The target is a BclA C-terminal domain-containing protein from Phascolarctobacterium, or possibly one domain of it. The site is a surface of beta strands edged by loops.

Target sequence: MACNQKSALTTVATAAQTVAANGFVNFPTNNLLTGVAIGHVAGSTSVNLIRGLYLVTLNADVTPTAAGDIGLQLVRNGVTVPGAEATVTGATGDTYNIGFATLIRVLPSCCVINNNSELQVQATAAGTISNASLSVVRLA

The starting binder has 65 residues: DDDDDDQDDEEALEELTPTERKLVMLARKFAMLMKKNNGGKTTKKGSKKQKQLQQQLIEFIMKFQ

Backbone model:
């Protein structure tokens, strides 16, 4: 029990990065990475999860390139996760704080050797992402 | 045709302890607060407060050993 810490990740992107529409947010700095169920290589866009129930939270500042809707959404294995998104209607160059939290269930699969789930944070429109913090905690 | 009669789905739903259920409920409440605060321009102070709440939630969950 003491050697089996809950798996958790807090990975951050404090510096501004420009992301195209449908592009993925890069997370260069792991402030917290414990346990074995959550994998993230600092500087990648991907978080890998094995089976389990996870709380995923994101907070970030977004600055749209063009007036209109800009948001961040969670993508699992290339497919949007329903309800795991936040969107704002904004003006070019204005900075908005957005975030979401969701539960993710990664089911065991007897038919897939690589049954991990790859999570990424996707921008829905072009803009600058700054002060981003993604946290993932395995609850069970 | 039942789309949810897979036995793995039922067994994949892990039992949560009472403490874990409280954490999930707290996390959902936090998610609702974040969603409620989306959609407006943020000040630097407001953005910091949301990040502090996110961090406090994660730290609270991590103290759970």
């Amino acid at each position: 029990m003491a050697c089996n810490q809950k798996s958790a990740l807090t990975t951050v992107a404090t510096a501004a990065q420009t992301v195209a529409a449908n592009g993925f947010v890069n997370f260069p700095t792991n402030n917290l990475l414990t346990g074995v169920a959550i994998g993230h290589v600092a500087g990648s866009t991907s978080v890998n999860l094995i089976r389990g129930l996870y709380l995923v939270t994101l907070n970030a500042d977004v600055t749209p390139t063009a007036a209109g809707d800009i948001g961040l959404q969670l993508v699992r294995n290339g497919v949007t996760v329903p309800g795991a998104e936040a969107t704002v209607t904004g003006a070019t160059g204005d900075t908005y704080n957005i975030g979401f939290a969701t539960l993710i269930r990664v089911l065991p699969s007897c038919c897939v050797i690589n049954n991990n789930s790859e999570l990424q944070v996707q921008a829905t429109a072009a803009g600058t992402i700054s002060n981003a913090s993604l946290s993932v905690v395995r609850l069970a | 045709d039942d789309d949810d009669d897979d036995q793995d789905d039922e067994e994949a739903l892990e039992e949560l302890t009472p403490t874990e259920r409280k954490l999930v409920m707290l996390a959902r409440k936090f998610a609702m607060l974040m969603k409620k605060n989306n959609g407006g321009k943020t000040t630097k102070k407001g953005s910091k407060k949301q990040k502090q709440l996110q961090q406090q939630l994660i730290e609270f969950i991590m103290k759970f050993q």

All structures and binding effects here are computed estimates, untested by experiment. Each trial changes the working design, which is initially the starting binder.

The first trial, E14W/E20W, replaces glutamates in helices 1 and 2. Their contacts are unknown, because the starting binder has no reliable placement on the target. In terms of predicted binding, the pair is inferior to the start. The placement stays uncertain, leaving no contacts to explain why.

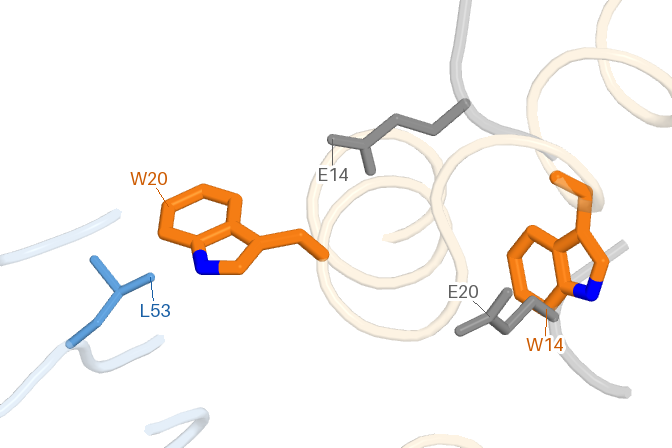
E14W/E20W near target L53, with the old binder overlaid on the new pose, old side chains in gray, new ones in orange and target residues in blue. The close-ups each come from a single predicted structure, whose polar contacts are dashed; the text counts only contacts that most of the models share.

A12D/Q50K changes helices 1 and 3, again at positions without known partners. Set against the start, its computed binding is far superior, and it becomes the working design. The binder now has a defined pose, in which K50 lies against the target's N97 and hydrogen-bonds to it, while D12 makes no lasting contact. Lysine's reach may help anchor helix 3, though neither replacement is tested alone.

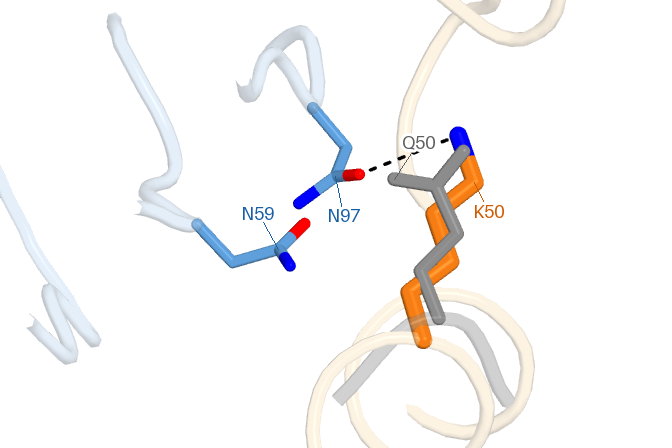
Q50K with target N59 and N97.

A27F/A31W alters two alanines in helix 2, the first touching the target's L55 and L103, the second its A101. The predicted grip loosens greatly. The model can no longer place the binder reliably, perhaps because this closely fitted helix lacks room for two aromatic rings.

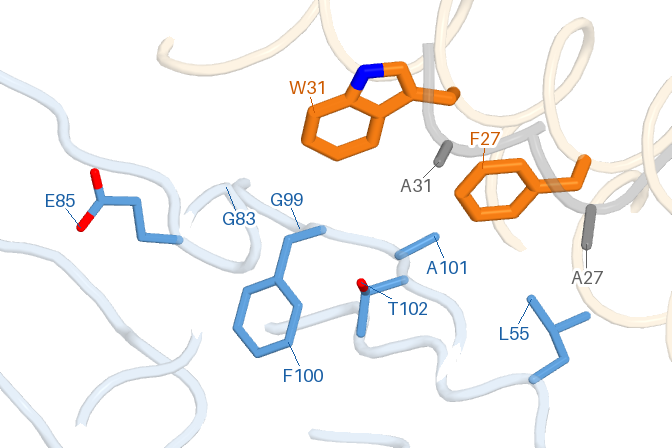
A27F/A31W with target L55, A101 and nearby residues.

Q54F/I58D moves to helix 3. Q54 touches the target's T57 and hydrogen-bonds to its N59, S133 and S135, while I58 rests on its S135 and V137. Honestly, the modeled binding looks like a big step backward. The pose becomes uncertain again. Phenylalanine cannot supply glutamine's hydrogen bonds, and aspartate puts a charge beside a valine, so either could be responsible.

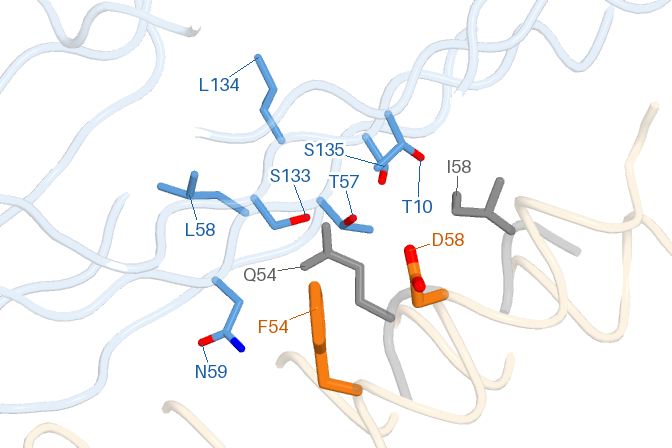
Q54F/I58D with target T57, N59, S133, S135 and their neighbors.

A31I/K51E revisits the alanine over the target's A101 and changes a helix 3 lysine that touches its N59, N131 and S133, hydrogen-bonding to the N131 backbone. For this binder, the pair is predicted to help binding, and it is carried forward. I31 reaches the target's L55, A101 and T102. E51 only grazes N59 and S133, and the binder's Q54 loses its bond to N59. Fuller hydrophobic packing at 31 plausibly outweighs those losses, though the two effects are not separated.

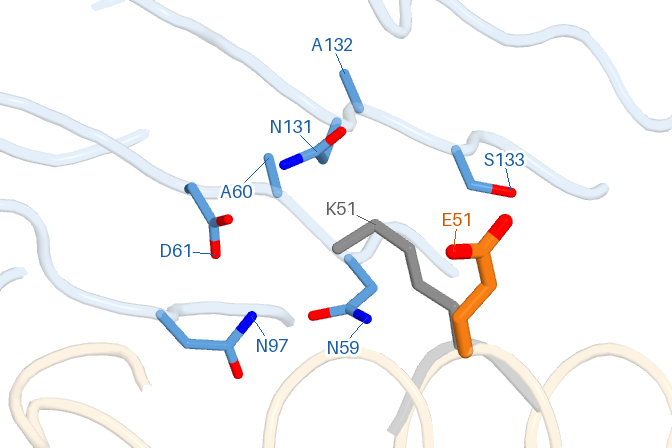
K51E with target N59, N131, S133 and surrounding residues.

In G40I/M62A, the loop glycine shares a backbone hydrogen bond with the target's N97, and the helix 3 methionine lies against its K6 and A8. In terms of binding, the pair presumably leaves the binder far inferior to the working design. No dependable pose remains. Isoleucine may restrict a backbone shape that glycine allows, and alanine may be too short to fill methionine's place.

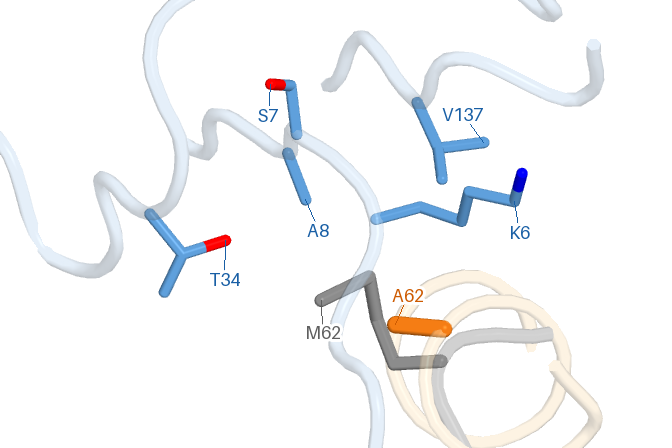
M62A with target K6, S7, A8, T34 and V137.

E20Q/T42A changes a helix 2 glutamate touching the target's A140 and a loop threonine bonded backbone to backbone with its T95. Against the working design, this variant's predicted binding is superior, so both replacements stay. Q20 still touches A140. A42 keeps the backbone bond and also nestles against the target's D61, T95, Y96 and N97. The smaller residue may let the loop sit closer, and removing a charge near the end of the target chain could also contribute.

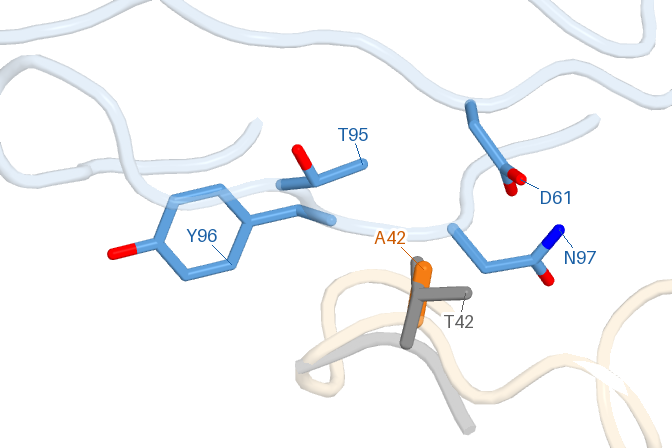
T42A with target D61, T95, Y96 and N97.

Q20D/Q65I alters that new glutamine beside the target's A140, along with the binder's last residue, which touches the target's K6 and hydrogen-bonds to its R138 backbone. The modeled grip is much looser. D20 only brushes the target's L139, and I65 gains a backbone bond to K6 but gives up R138. The binder's E51, Q54 and M62 each lose a contact too, suggesting that helix 3 sits less well.

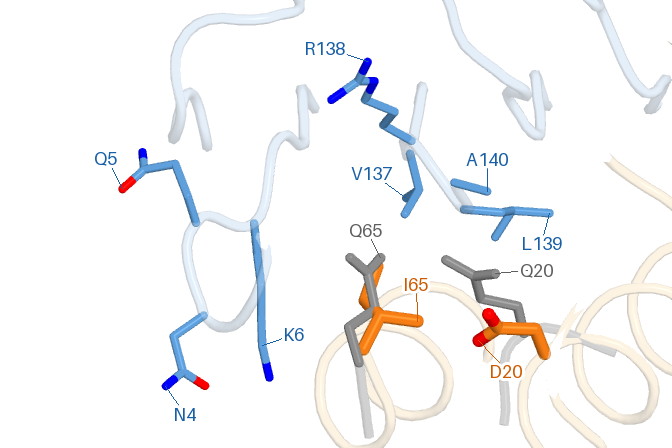
Q20D/Q65I with target K6, R138, L139, A140 and nearby residues.

G46R/S47R falls early in helix 3, where G46 has no consistent partner and S47 hydrogen-bonds to the target's D61. Honestly, its predicted binding looks like a step backward. R46 reaches the target's N97, and R47 forms a salt bridge with D61 and touches N131. However, the binder's E51 and Q54 each lose a contact with the target's S133, so the long arginines may gain their partners at the expense of the fit farther along.

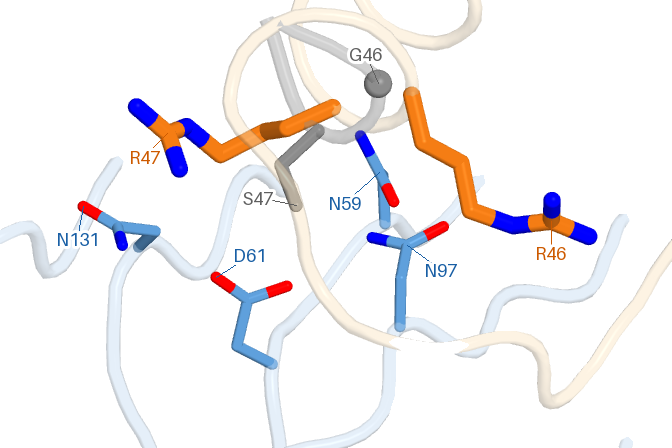
G46R/S47R with target N59, D61, N97 and N131.

D8V/M62L pairs a helix 1 aspartate that has no regular contact with the methionine lying against the target's K6, A8 and V137. For this binder, the pair is computed to be about binding-neutral, and it is not kept. V8 meets the target's L53 and L103, and the binder's D12 gains a salt bridge to its R105. L62 retains A8, V137 and a backbone bond to K6, but no longer nestles against that lysine. Leucine seems a passable substitute, and the contacts do not explain why the additions bring no net gain.

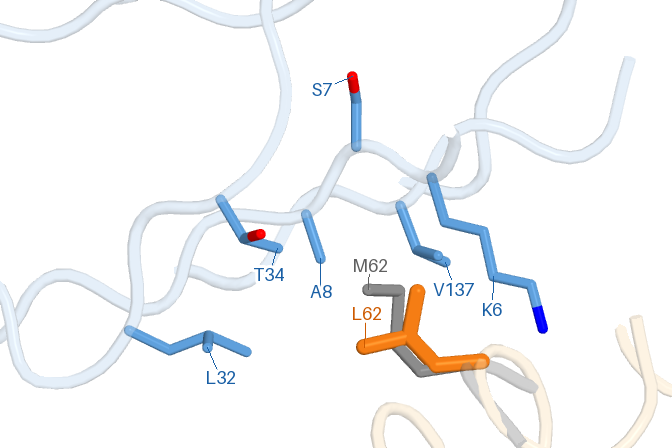
M62L with target K6, A8, V137 and their neighbors.

F30H/K50Y replaces a helix 2 ring resting on the target's T57 and A101, plus the lysine bonded to its N97. In terms of predicted binding, the result is far inferior to the working design. H30 hydrogen-bonds to T57 but loses the packing, while Y50 lies against the target's N59, N97 and I98 without lysine's bond. Each probably brings the wrong chemistry for its spot, though their shares are unknown.

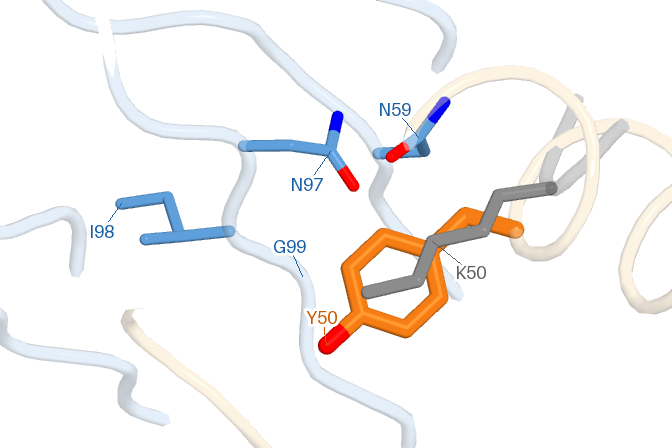
K50Y with target N59, N97, I98 and G99.

K50E/I58F reverses the charge facing the target's N97 and enlarges the residue over its S135 and V137. Set against the working design, the variant's computed binding is far inferior. E50 has no stable contact. F58 additionally reaches the target's A8 and L32, but the pose shifts. Despite some gains elsewhere, the binder's F30, M34 and G39 lose their contacts with the target's T57, G99 and N97, respectively. The ring may push the binder aside just as it loses the lysine's tether.

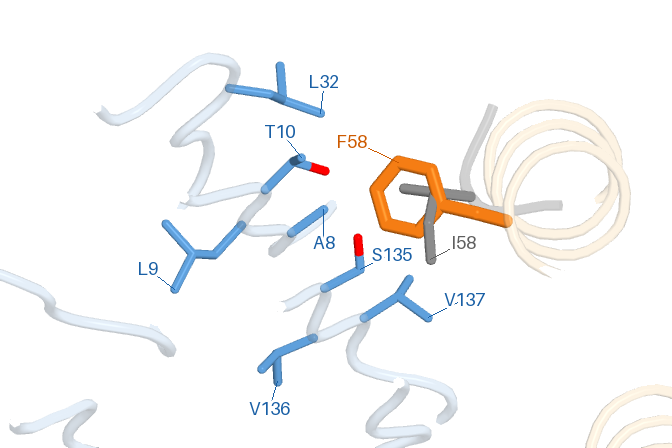
I58F with target A8, L32, S135, V137 and nearby residues.

F30Y/Q54H alters the ring over the target's T57 and A101 and the glutamine bonded to its S133 and S135. The expected grip loosens. Y30 keeps both partners, whereas H54 only skims the target's T57 and N59. The binder's E51 picks up a hydrogen bond to S133, but that apparently cannot replace glutamine's network.

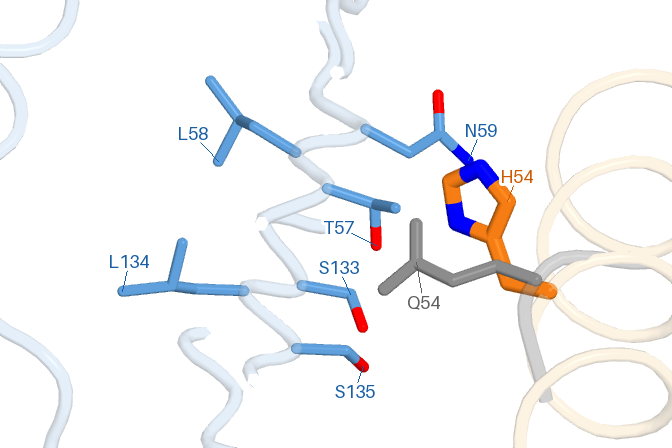
Q54H with target T57, N59, S133, S135 and their neighbors.

N38G/M62L combines the leucine over the target's K6, A8 and V137 with removal of a loop side chain, at a residue that touches its I98 and bonds to its G99 backbone. Honestly, the predicted binding looks like a wash, and the working design stands. L62 behaves as before. G38 has no lasting contact, and the binder's G39, K41 and A42 each lose one. The contacts do not explain why this costs so little.

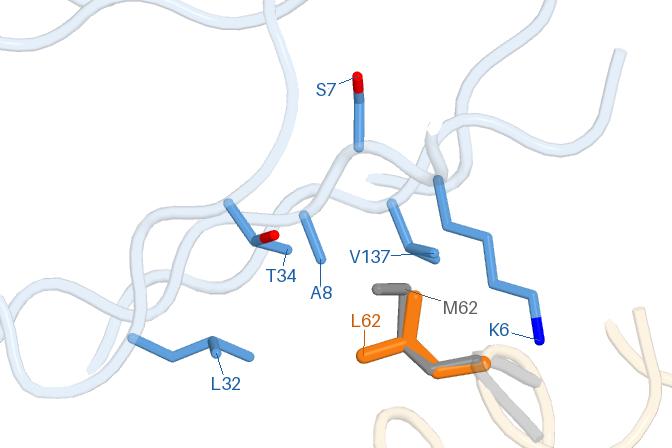
M62L with target K6, A8, V137 and surrounding residues.

G40L/K50Y changes two residues that hydrogen-bond to the target's N97, one through its backbone and one through its side chain. For this binder, the pair is predicted to hinder binding severely. Neither new residue holds a contact, and the binder's Q54 loses touch with the target's S135. Giving up both links to N97 likely unsettles the loop and the following helix.

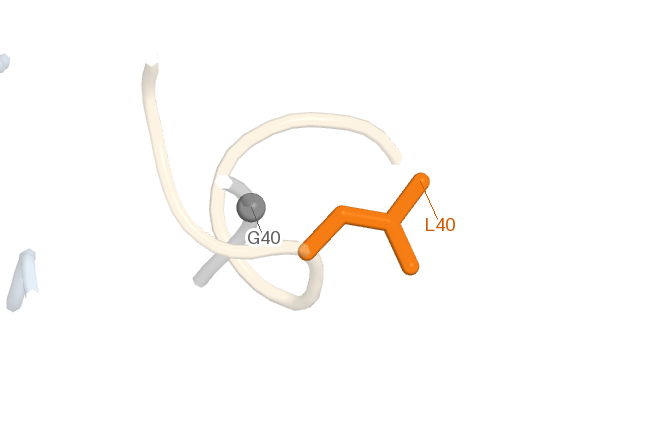
G40L with the old binder overlaid on the new pose and no target residue close enough to draw.

M34F/Q65I replaces a helix 2 methionine lying on the target's G99 and F100, and the terminal glutamine that touches its K6 and bonds to R138. In terms of modeled binding, the binder is far inferior to the working design. F34 adds the target's L58 and A101 as partners, but I65 again lacks the R138 bond, and the binder's M62 again loses the target's V137. That repetition casts suspicion on Q65I without clearing the rigid ring at 34.

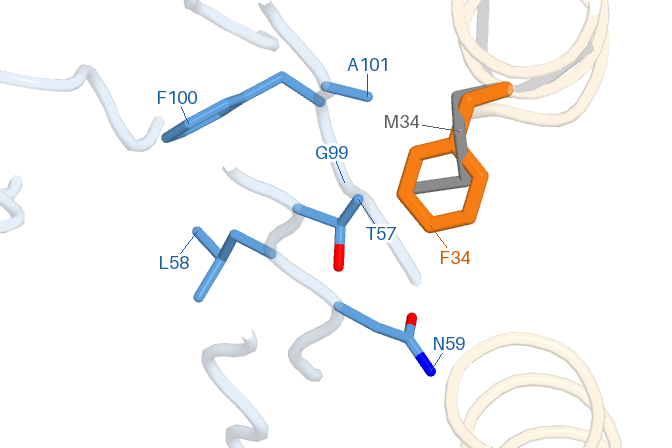
M34F with target G99, F100, A101 and nearby residues.

The best design overall carries A12D/E20Q/A31I/T42A/Q50K/K51E. It has a confidently modeled interface and is predicted to bind far better than the start.

Final sequence: DDDDDDQDDEEDLEELTPTQRKLVMLARKFIMLMKKNNGGKATKKGSKKKEQLQQQLIEFIMKFQ

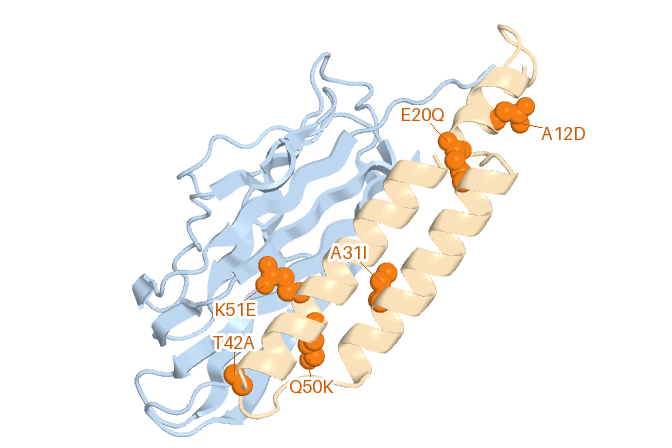
The final complex, with the target in pale blue, the binder in pale orange and side chains that differ from the start as orange spheres.

The predictions favor a binder that lays two helices and their connecting loop across the target's strands, though every preference is inferred from paired replacements. On helix 2, they favor closely fitted hydrophobic residues: small A27, aromatic F30, branched I31 and flexible M34, covering the target's L55, T57 and G99 to L103. Neutral Q20 sits beside the target's A140. In the loop, they favor small G40 and A42, whose backbones bond to the target's N97 and T95.

Helix 3 does best with polar residues first: S47 for the target's D61, K50 for its N97, and Q54 for its S133 and S135. Aliphatic I58, I61 and methionine or leucine at 62 then cover the area around the target's V137, and Q65 bonds to its R138 backbone.

The predictions discourage large rings at 27 and 31 together, bulk at 40, paired arginines at 46 and 47, a charge or ring at 58, and replacing K50, Q54 or Q65. Extra contacts alone are a poor guide when they come with losses elsewhere in the interface.